Q: Let's begin with the surface the binder covers. It belongs to an HPt domain-containing protein from Rhizobiales bacterium UBA3134, and the binder is a nanobody. Residues are numbered sequentially along each chain, not by an antibody scheme.
Target sequence: MEYSMIELDVLDRNTFGDRQLRDEVLGLFRQQSLELMARLEATTSATDWKISAHKLKGSALGIGAQTVAQLAAQVEQAFFSDNLSSRDAALAPLRRAVEATNREISGLLA
Starting nanobody: DVQLQESGGGLVQAGGSLRLSCAASGSTDPLKLVGWWRQAPGKEREFVARILGGTDIKLADSVKGRFTISIDSAENTLALQMNRLKPEDTAVYYCFAVPFQPYWGQGTQVTVSS

In silico complex, binder last:
């Protein structure tokens, strides 16, 4: 079953229809999104929180992952909290969107 | 965020050499994927050369043995050395880089006269 987490026309435009480039960019997003999520979940810095969310937003826009981009933008605008329950609640939708997007990427790269 | 500036294009006779440079500004993050694509008039943009992860180099078959790609990570500068140029290499050459998202440069014209 195929879910449309990635706007393929945006990805194709940004990679000019080059299948090799598309696949390499998608592979990089899969790796980077997991690293940035781990930073968001572990950071003790409001600055690092904002930078990590901003990078994830940009990375998602670059491959047409609109849901991840929108949720990362919301996290970027949110107040950073040291409270783990509040942080987990704020990140849960973004985490799910990243996981769904990366499942779709794995299917495209198979 | 990131801006890519190509330089080094121009007009050269067949058999000559050119060196293209691409400077990345606006980010200190490592460039995880960098390379050159080119587009001749009336054709689709095509792969020339790229470096993945700083060390994994790939070149198009049509340029192997003639072109060399390198990066100066301290200056975030990508270079393409083009030797034994042919009229078929005439194209706009575009720099491409991924620090965290893909960026394209504006392109630099390379014209190889016979």
């Amino acid at each position: 079953m195929e879910y449309s987490m990635i706007e393929l026309d945006v990805l194709d435009r940004n990679t000019f229809g080059d299948r090799q480039l598309r696949d390499e960019v998608l592979g990089l997003f899969r790796q980077q999104s997991l690293e940035l999520m781990a930073r968001l979940e572990a950071t003790t810095s409001a600055t690092d929180w904002k930078i990590s969310a901003h990078k994830l937003k940009g990375s998602a826009l670059g491959i047409g992952a609109q849901t991840v981009a929108q949720l990362a933008a919301q996290v970027e605008q949110a107040f950073f909290s040291d409270n783990l329950s509040s942080r987990d609640a704020a990140l849960a939708p973004l985490r799910r969107a990243v996981e769904a997007t990366n499942r779709e990427i794995s299917g495209l790269l198979a | 965020d990131v801006q890519l500036q190509e330089s080094g294009g121009g007009l050269v006779q067949a058999g000559g050499s050119l060196r293209l440079s691409c400077a990345a500004s606006g980010s200190t993050d490592p460039l995880k994927l960098v390379g050159w694509w080119r587009q001749a008039p009336g054709k689709e943009r095509e792969f020339v050369a790229r470096i993945l992860g700083g060390t994994d180099i790939k070149l198009a078959d049509s340029v192997k043995g003639r072109f060399t790609i390198s990066i100066d990570s301290a200056e975030n500068t990508l270079a393409l050395q083009m030797n034994r140029l042919k009229p078929e290499d005439t194209a706009v050459y575009y720099c491409f880089a991924v620090p965290f998202q893909p960026y394209w440069g504006q392109g630099t014209q390379v014209t190889v006269s016979s």
What does the nanobody rest on?

A: It rests on a mostly helical face. Target Leu21, Val25 and Leu28 form a greasy strip, extended at one end by Phe16. Around it lie polar and charged groups: Asp18, Gln20, Glu24, Gln32 and Lys55. Near Lys55, target Gly58, Ser59 and Gly62 offer a small-residue patch. The nanobody's Arg50 pairs with target Glu24, its Asp29 with target Lys55, and its CDR3 runs along the greasy strip and the small patch. The structures and the binding outcomes discussed here all come from computer prediction, not from laboratory measurement.

Q: The first design carries Asp29Ser in CDR1 and Phe96Tyr in CDR3. Asp29 forms a salt bridge with target Lys55, and Phe96 sits against target Leu21 and Val25. How does it fare?

A: It is computed to be strongly unfavorable, so the starting nanobody remains the running best. Ser29 only grazes Lys55, and Tyr96 keeps Leu21 but loses Val25. Framework Trp104 also loses its hydrogen bond to the backbone of target Asn14. Serine has no charge to pair with Lys55, which probably hurts, though the two edits can't be separated.

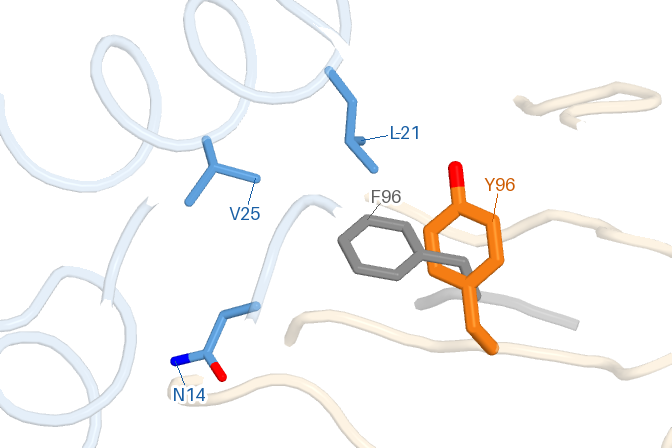
Close-up of Phe96Tyr, with the old side chain in gray, the new one in orange and target Asn14, Leu21 and Val25 in blue. Only one of the repeated predictions is pictured each time, with dashes for its possible hydrogen bonds; the discussion ignores those that don't recur across predictions.

Q: Next, three CDR3 edits on the starting nanobody: Val98Lys, Phe100Tyr and Pro102Leu. Val98 touches target Leu28. Phe100 lies on target Leu36 and Lys55, with a backbone hydrogen bond to Ser59. Pro102 rests on target Gly62. What is the prediction?

A: Essentially no change in predicted affinity, so the running best stays put. Lys98 still covers Leu28 and adds a hydrogen bond to Gln32. Tyr100 bonds to target Glu35 but gives up the backbone bond to Ser59. Leu102 moves from Gly62 to Asn14, while framework Trp37 trades its contacts with Asp18 and Leu21 for Phe16. Gains and losses plausibly offset each other.

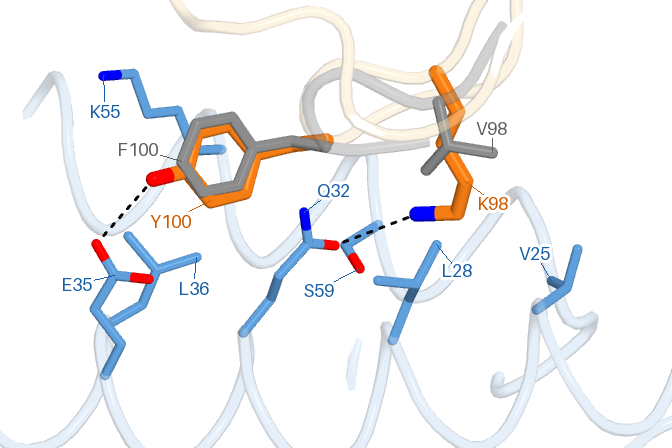
Close-up of Phe100Tyr and Val98Lys beside target Leu28, Gln32, Glu35, Lys55 and Ser59.

Q: Now Phe100Tyr paired with Gln101Arg, both in CDR3. Phe100 has the contacts just described, and Gln101 lies against target Gly58. Does the pair help?

A: The pair is expected to enhance affinity, and both edits are carried forward in the new running best. Tyr100 keeps Lys55 and the backbone bond to Ser59 but leaves Leu36. Arg101 covers Ser59 as well as Gly58. The neighboring Pro99 loses its backbone bond to Gln32. Arginine's longer side chain may account for the wider coverage, but the pair doesn't show which edit matters more.

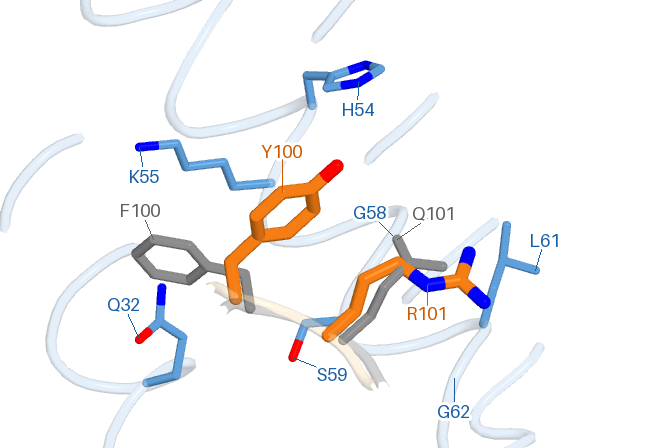
Close-up of Phe100Tyr and Gln101Arg near target Lys55, Gly58 and Ser59.

Q: On that background comes a single edit, Val98Tyr. Val98 reaches only target Leu28. What does tyrosine do there?

A: It brings a predicted gain, and Tyr98 joins the running best. The new side chain covers both Val25 and Leu28 and hydrogen-bonds to Ser59. Leu52 loses its contact with Leu28, and Phe96 its contact with Val25. Tyrosine offers an aromatic ring for the greasy strip and a hydroxyl for a polar neighbor, a likely reason for the gain. Here one edit earns all the credit.

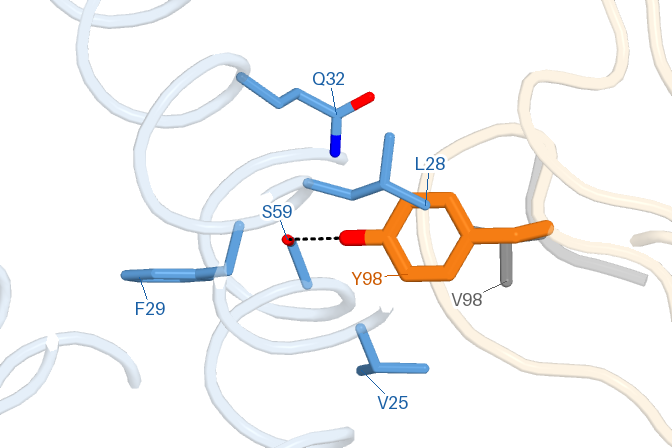
Close-up of Val98Tyr with target Val25, Leu28 and Ser59.

Q: The next design has Leu52Val in CDR2 with Tyr98Arg and Arg101Phe in CDR3. Leu52 lightly meets target Glu24 and Leu28, Tyr98 has the contacts just given, and Arg101 lies on Gly58. What happens?

A: A large predicted loss; the running best is unchanged. The model doesn't settle on a reliable placement for this nanobody, so no new contacts can be read. Arg98 would put a charge where an aromatic ring met the greasy strip, which may contribute, but the three edits can't be told apart.

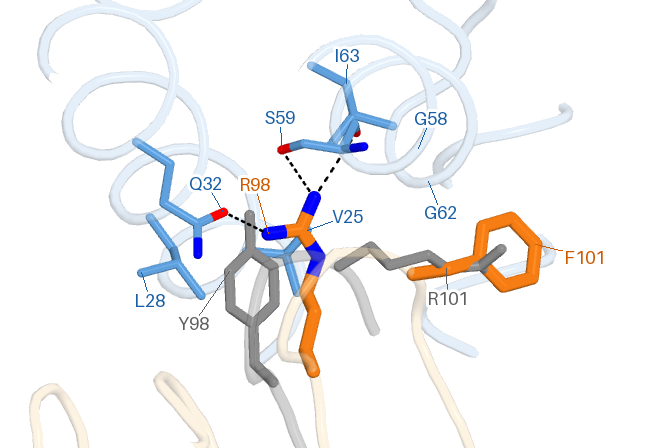
Close-up of Tyr98Arg and Arg101Phe in the region of target Val25, Leu28, Gly58 and Ser59.

Q: Consider Leu33Phe in CDR1, Leu52Val in CDR2 and Tyr100Lys in CDR3. Leu33 covers target Leu28, and Leu52 touches Glu24 and Leu28 lightly. Tyr100 lies on Lys55 and makes backbone hydrogen bonds to Gln32 and Ser59. Is that combination favorable?

A: It is computed to be highly unfavorable, and the running best holds. Once more the predicted placement is too uncertain to describe contacts. Lys100 would bring a positive charge toward the target's positive Lys55, a plausible source of repulsion, though the other two edits could share the blame.

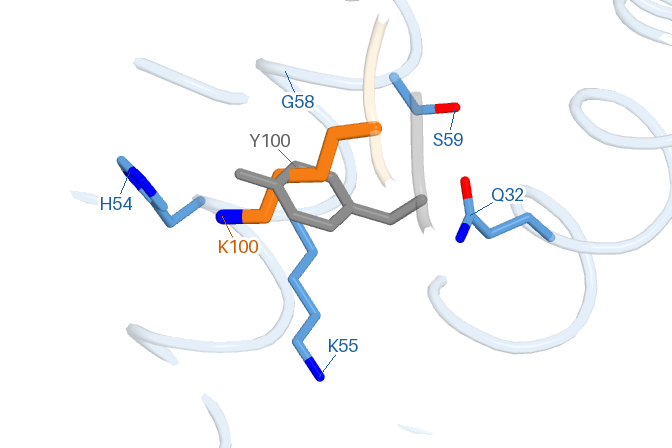
Close-up of Tyr100Lys near target Gln32, Lys55 and Ser59.

Q: What about Lys32His in CDR1 with Arg101Thr in CDR3? Lys32 covers target Leu28 and hydrogen-bonds to Gln32; Arg101 rests on Gly58.

A: This pair is expected to reduce affinity, so neither edit is kept. His32 reproduces both of the lysine's contacts. Thr101 instead hydrogen-bonds to the backbone of Gly58. Elsewhere, Tyr98 loses its bond to Ser59 and Tyr100 its backbone bond to Gln32, while Leu52 regains Leu28 and Pro99 regains Gln32. Threonine's shorter side chain may cover less surface, but the pair leaves that unproven.

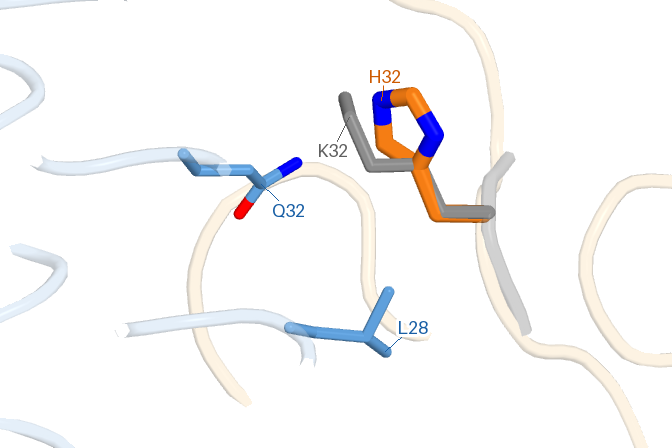
Close-up of Lys32His with target Leu28 and Gln32.

Q: Two neighbors in CDR3 change next: Arg101Asn and Pro102Arg. Arg101 sits on target Gly58 and Pro102 on Gly62. What follows?

A: A large predicted loss, with the running best left as it was. The whole nanobody shifts on the target. Asn101 now hydrogen-bonds to the backbone of Asn14, and Arg102 lies on Leu61. Trp37 swaps Asp18 and Leu21 for Phe16, and Lys32 loses Gln32. Bulky, charged Arg102 may not fit where compact proline did, but the edits aren't isolated.

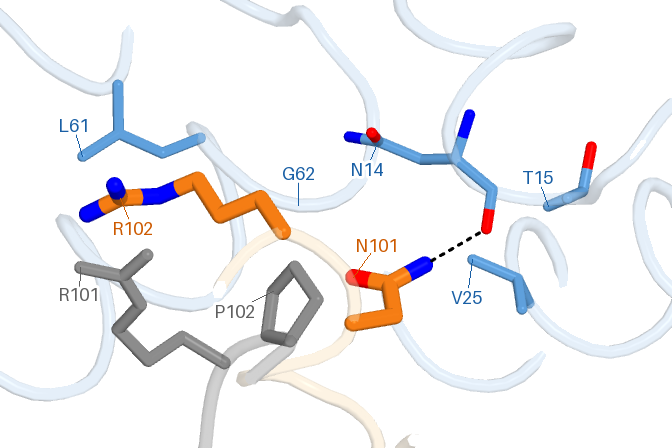
Close-up of Arg101Asn and Pro102Arg, with the old binder laid onto the new pose, near target Asn14, Leu61 and Gly62.

Q: Here is Asp29Glu in CDR1 with Phe96Tyr and Tyr100Ser in CDR3. Asp29 pairs with target Lys55, Phe96 covers Leu21, and Tyr100 lies on Lys55 with backbone bonds to Gln32 and Ser59. What is predicted?

A: Affinity is expected to be much reduced, and the running best stands. Glu29 preserves the salt bridge and Tyr96 stays on Leu21. Ser100 keeps only the backbone bond to Ser59. Serine is too small to replace tyrosine's cover over Lys55, a likely factor, though Tyr96 may also contribute.

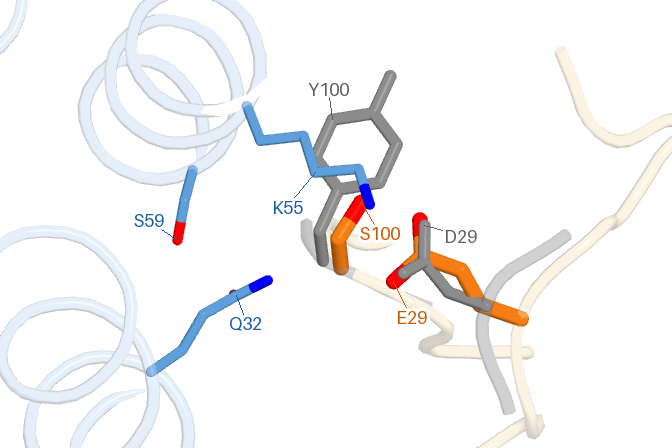
Close-up of Tyr100Ser and Asp29Glu around target Gln32, Lys55 and Ser59.

Q: The next design combines Leu33Tyr in CDR1 with Arg50Trp and Lys58Arg in CDR2. Leu33 touches target Leu28, Arg50 forms a salt bridge with Glu24, and Lys58 both contacts and hydrogen-bonds to Gln20. How does it do?

A: It is computed to be strongly unfavorable, leaving the running best in place. Tyr33 remains on Leu28, Trp50 only brushes Glu24 and Leu28, and Arg58 leaves Gln20 to form its own salt bridge with Glu24. Lys32 loses both its contacts, and Tyr98 its bond to Ser59. Since Glu24 still has a charged partner, losing that pairing can't be the whole story, and the contacts don't settle the cause.

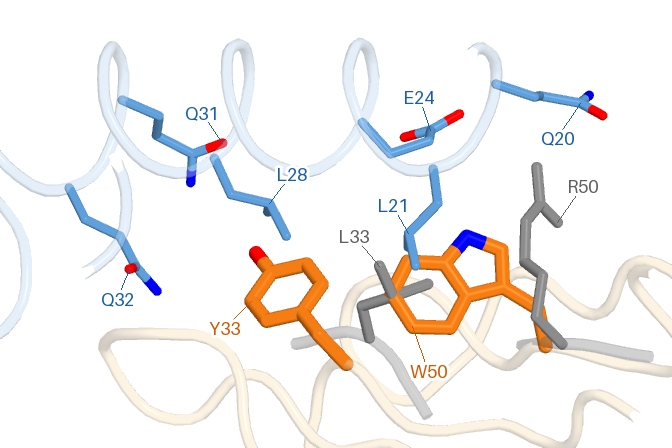
Close-up of Leu33Tyr and Arg50Trp near target Glu24, Leu28 and Gln32.

Q: Now a lone CDR2 edit, Arg50Ile, which replaces the residue paired with target Glu24. What does the model say?

A: It predicts a large loss, and Arg50 stays. Ile50 finds no lasting contact with the target. Lys58 also lets go of Gln20, and Tyr98 loses its hydrogen bond to Ser59, although Leu33 now touches Glu24. Isoleucine has no charge to answer Glu24, the likeliest reason, and no other edit clouds this result.

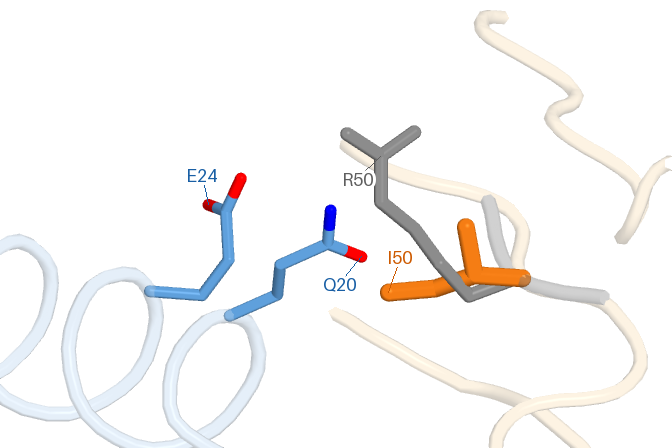
Close-up of Arg50Ile with target Gln20 and Glu24.

Q: What of Leu33Lys in CDR1 with Tyr98Ile and Tyr100Leu in CDR3? Leu33 meets target Leu28. Tyr98 covers Val25 and Leu28 and bonds to Ser59, while Tyr100 covers Lys55 and has its two backbone bonds.

A: The trio brings a steep predicted loss; the running best doesn't move. The model gives no dependable placement, so the new contacts are unknown. Lys33 would set a charge against greasy Leu28, and both tyrosine hydroxyls are gone. Any of these could matter, and none can be singled out.

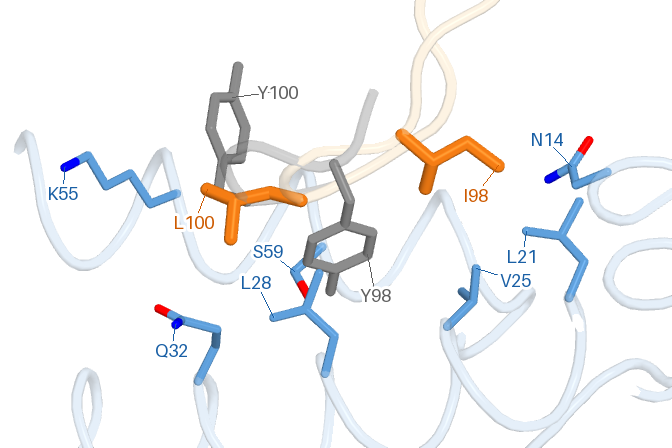
Close-up of Tyr98Ile and Tyr100Leu near target Val25, Leu28, Lys55 and Ser59.

Q: A single CDR1 edit follows: Thr28Asp. Thr28 has no steady contact with the target. Does an acid there change anything?

A: Predicted affinity is about level with the running best, which is kept, so Thr28 remains. Asp28 makes no steady contact either. A side chain that meets nothing would be expected to matter little.

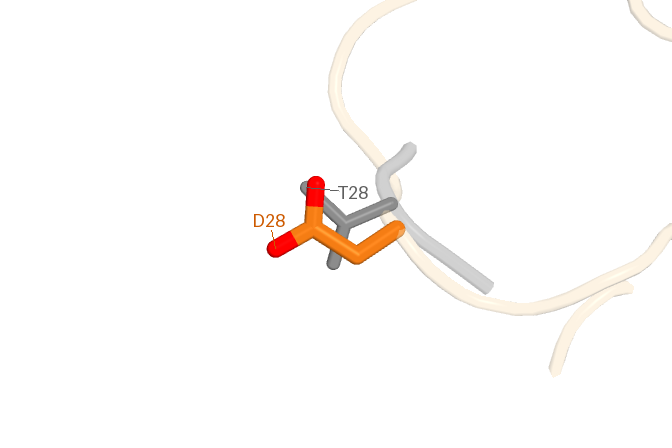
Close-up of Thr28Asp, with no target residue near enough to be drawn.

Q: Then Leu33Arg in CDR1 with Tyr98Asn and Tyr100Phe in CDR3. The old residues contact Leu28; Val25, Leu28 and Ser59; and Gln32, Lys55 and Ser59, respectively. What is the outcome?

A: It is computed to be very unfavorable, so all three edits are dropped. No trustworthy placement emerges to show new contacts. Arg33 would bring charge, and Asn98 polarity, to the greasy strip, which could explain the loss without separating the edits.

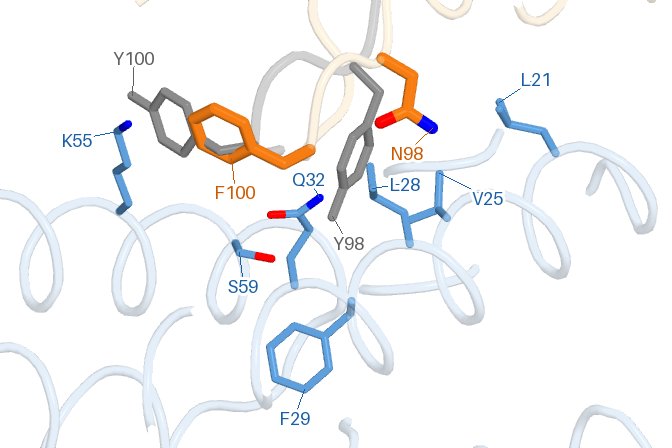
Close-up of Tyr98Asn and Tyr100Phe near target Val25, Leu28, Lys55 and Ser59.

Q: Next are Arg101Gln and Pro102Leu, side by side in CDR3. Arg101 lies on target Gly58 and Pro102 on Gly62. Is this pair favorable?

A: No, a loss is predicted, and the running best remains. Gln101 still covers Gly58, but Leu102 leaves Gly62 for faint contact with Asn14, Thr15 and Val25. Trp37 again swaps Asp18 and Leu21 for Phe16, and Tyr98 loses Val25. The broader leucine may unsettle the fit around Trp37, though Gln101 could also play a part.

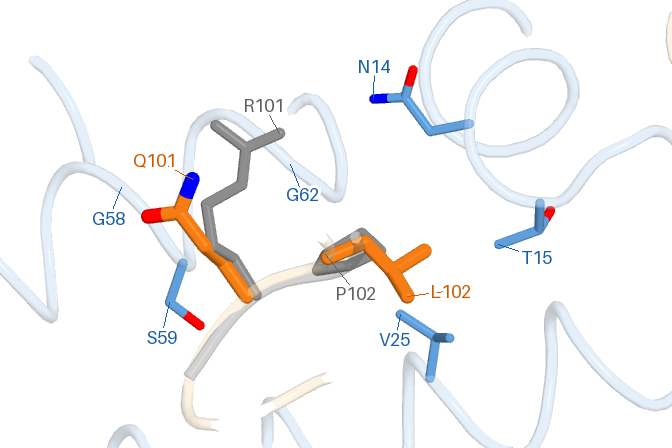
Close-up of Arg101Gln and Pro102Leu near target Asn14, Val25, Gly58 and Gly62.

Q: Three CDR3 edits now: Tyr98Ile, Tyr100Phe and Pro102Leu. Tyr98 covers Val25 and Leu28 and bonds to Ser59. Tyr100 covers Lys55 and has backbone bonds to Gln32 and Ser59. Pro102 touches Gly62. What is expected?

A: A marked reduction in affinity is expected, and the running best stays. Ile98 holds the greasy contacts but not the bond to Ser59, which its side chain cannot make. Phe100 covers Gln32, Leu36 and Lys55 and keeps one backbone bond, to Ser59. Leu102 moves to Asn14, and Trp37 loses Asp18 and Leu21. The missing hydroxyl at 98 is one plausible cause among three edits.

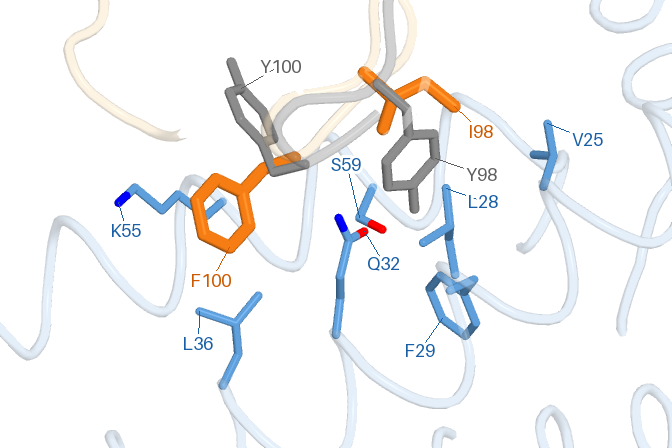
Close-up of Tyr100Phe and Tyr98Ile near target Val25, Leu28, Lys55 and Ser59.

Q: This design joins Thr28Asp and Asp29Glu in CDR1 to Pro102Met in CDR3. Thr28 touches nothing steadily, Asp29 pairs with target Lys55, and Pro102 sits on Gly62. Where does it land?

A: It shows a predicted gain, and all three edits enter the running best. Asp28 now forms a salt bridge with Lys55, while Glu29 pairs with both Arg39 and Lys55. Met102 spans Asn14, Thr15, Val25 and Gly62. More negative charge near two positive target residues, plus a long, flexible greasy side chain, fits the gain, but how the credit divides is unknown.

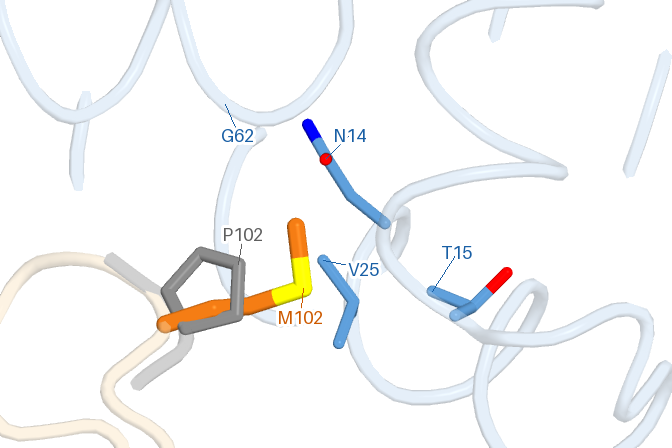
Close-up of Pro102Met with target Asn14, Thr15, Val25 and Gly62.

Q: From there, Glu29Asp in CDR1 is combined with Tyr100Phe and Met102Leu in CDR3. Glu29 pairs with Arg39 and Lys55, Tyr100 covers Gln32 and Lys55 with a backbone bond to Ser59, and Met102 has the four contacts just named. What results?

A: A severe predicted loss, so the running best keeps Glu29, Tyr100 and Met102. Asp29 retains Lys55 but not Arg39, and Asp28 loses its salt bridge. Phe100 still covers Lys55, with backbone bonds to Gln32 and Ser59. Leu102 reaches only Val25, and Trp37 gives up Asp18 and Leu21 for Phe16. Aspartate's shorter side chain may explain the lost Arg39 pairing, but the edits act together.

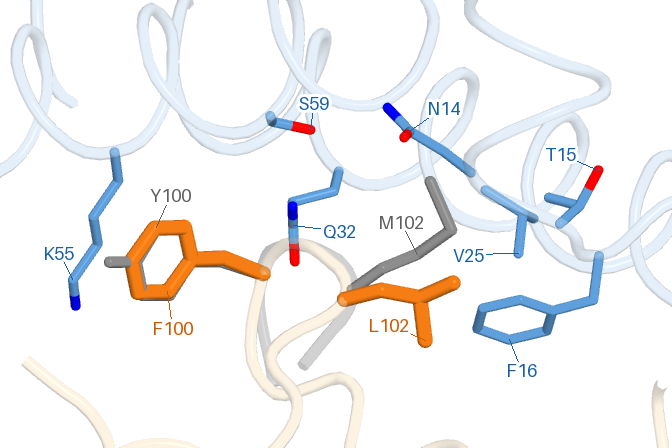
Close-up of Tyr100Phe and Met102Leu near target Asn14, Val25, Lys55 and Ser59.

Q: And Arg50His alone, in CDR2, where the arginine pairs with target Glu24?

A: It is computed to be unfavorable, and Arg50 is retained. His50 still lies against Glu24, but the salt bridge is gone. Tyr98 loses Val25, Arg101 loses Ser59, and Trp104 loses its bond to the backbone of Asn14. Histidine is mostly uncharged at neutral pH, so it is probably a weaker partner for an acid.

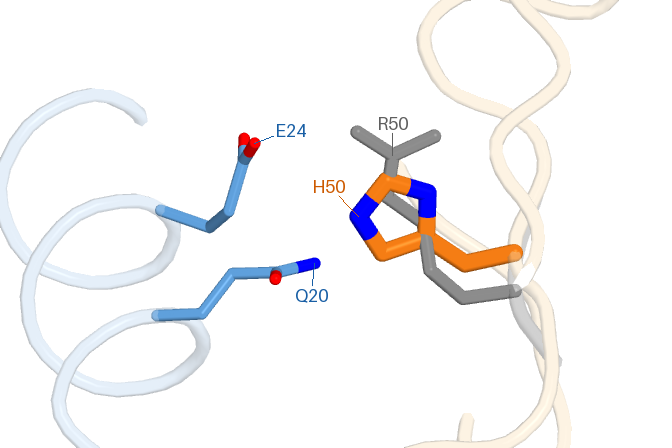
Close-up of Arg50His with target Gln20 and Glu24.

Q: Which design stands as the overall best?

A: The one with Thr28Asp, Asp29Glu, Val98Tyr, Phe100Tyr, Gln101Arg and Pro102Met. It is predicted to bind far better than the starting nanobody, and its modelled interface is confident, though real binding remains untested.
Final nanobody: DVQLQESGGGLVQAGGSLRLSCAASGSDEPLKLVGWWRQAPGKEREFVARILGGTDIKLADSVKGRFTISIDSAENTLALQMNRLKPEDTAVYYCFAYPYRMYWGQGTQVTVSS

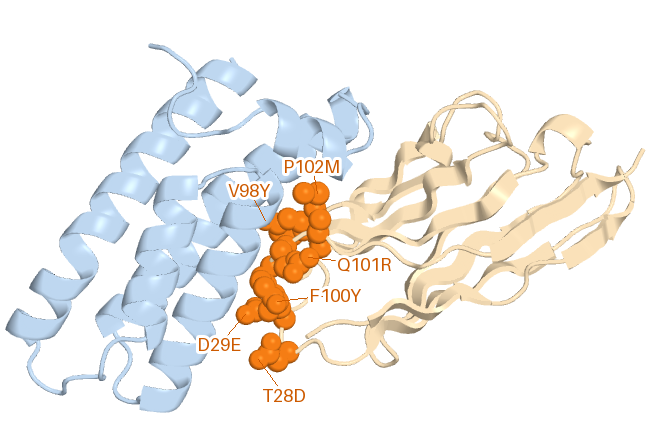
The whole final complex, with the target in pale blue, the binder in pale orange and the side chains that differ from the start as orange spheres.

Q: So what does this target want from a binder?

A: The predictions favor matching each patch in kind. Opposite target Glu24, position 50 wants arginine: isoleucine and histidine each lose when tested alone. Opposite Lys55 and Arg39, position 29 wants an acid, with glutamate reaching both in the best design. Asp28 adds nothing alone but forms a salt bridge alongside Glu29 and Met102.

Over Val25 and Leu28, position 98 wants tyrosine, the clearest single gain, which also bonds to Ser59. Leu33 and Phe96 are best left greasy; every design that changes either is predicted to lose heavily, though always with other edits present. Tyr100 and Arg101 arrive together in a gain, and each later replacement falls in a losing combination, so keeping both is sensible but not proven residue by residue.

Position 102 favors methionine, which spans Asn14 to Gly62. Leucine there never brings a gain, and each time Trp37 loses Asp18 and Leu21. What to avoid, then, is an uncharged residue facing Glu24, loss of the acid near Lys55, and, more tentatively, charge set against the greasy strip or bulk at 102 that disturbs Trp37.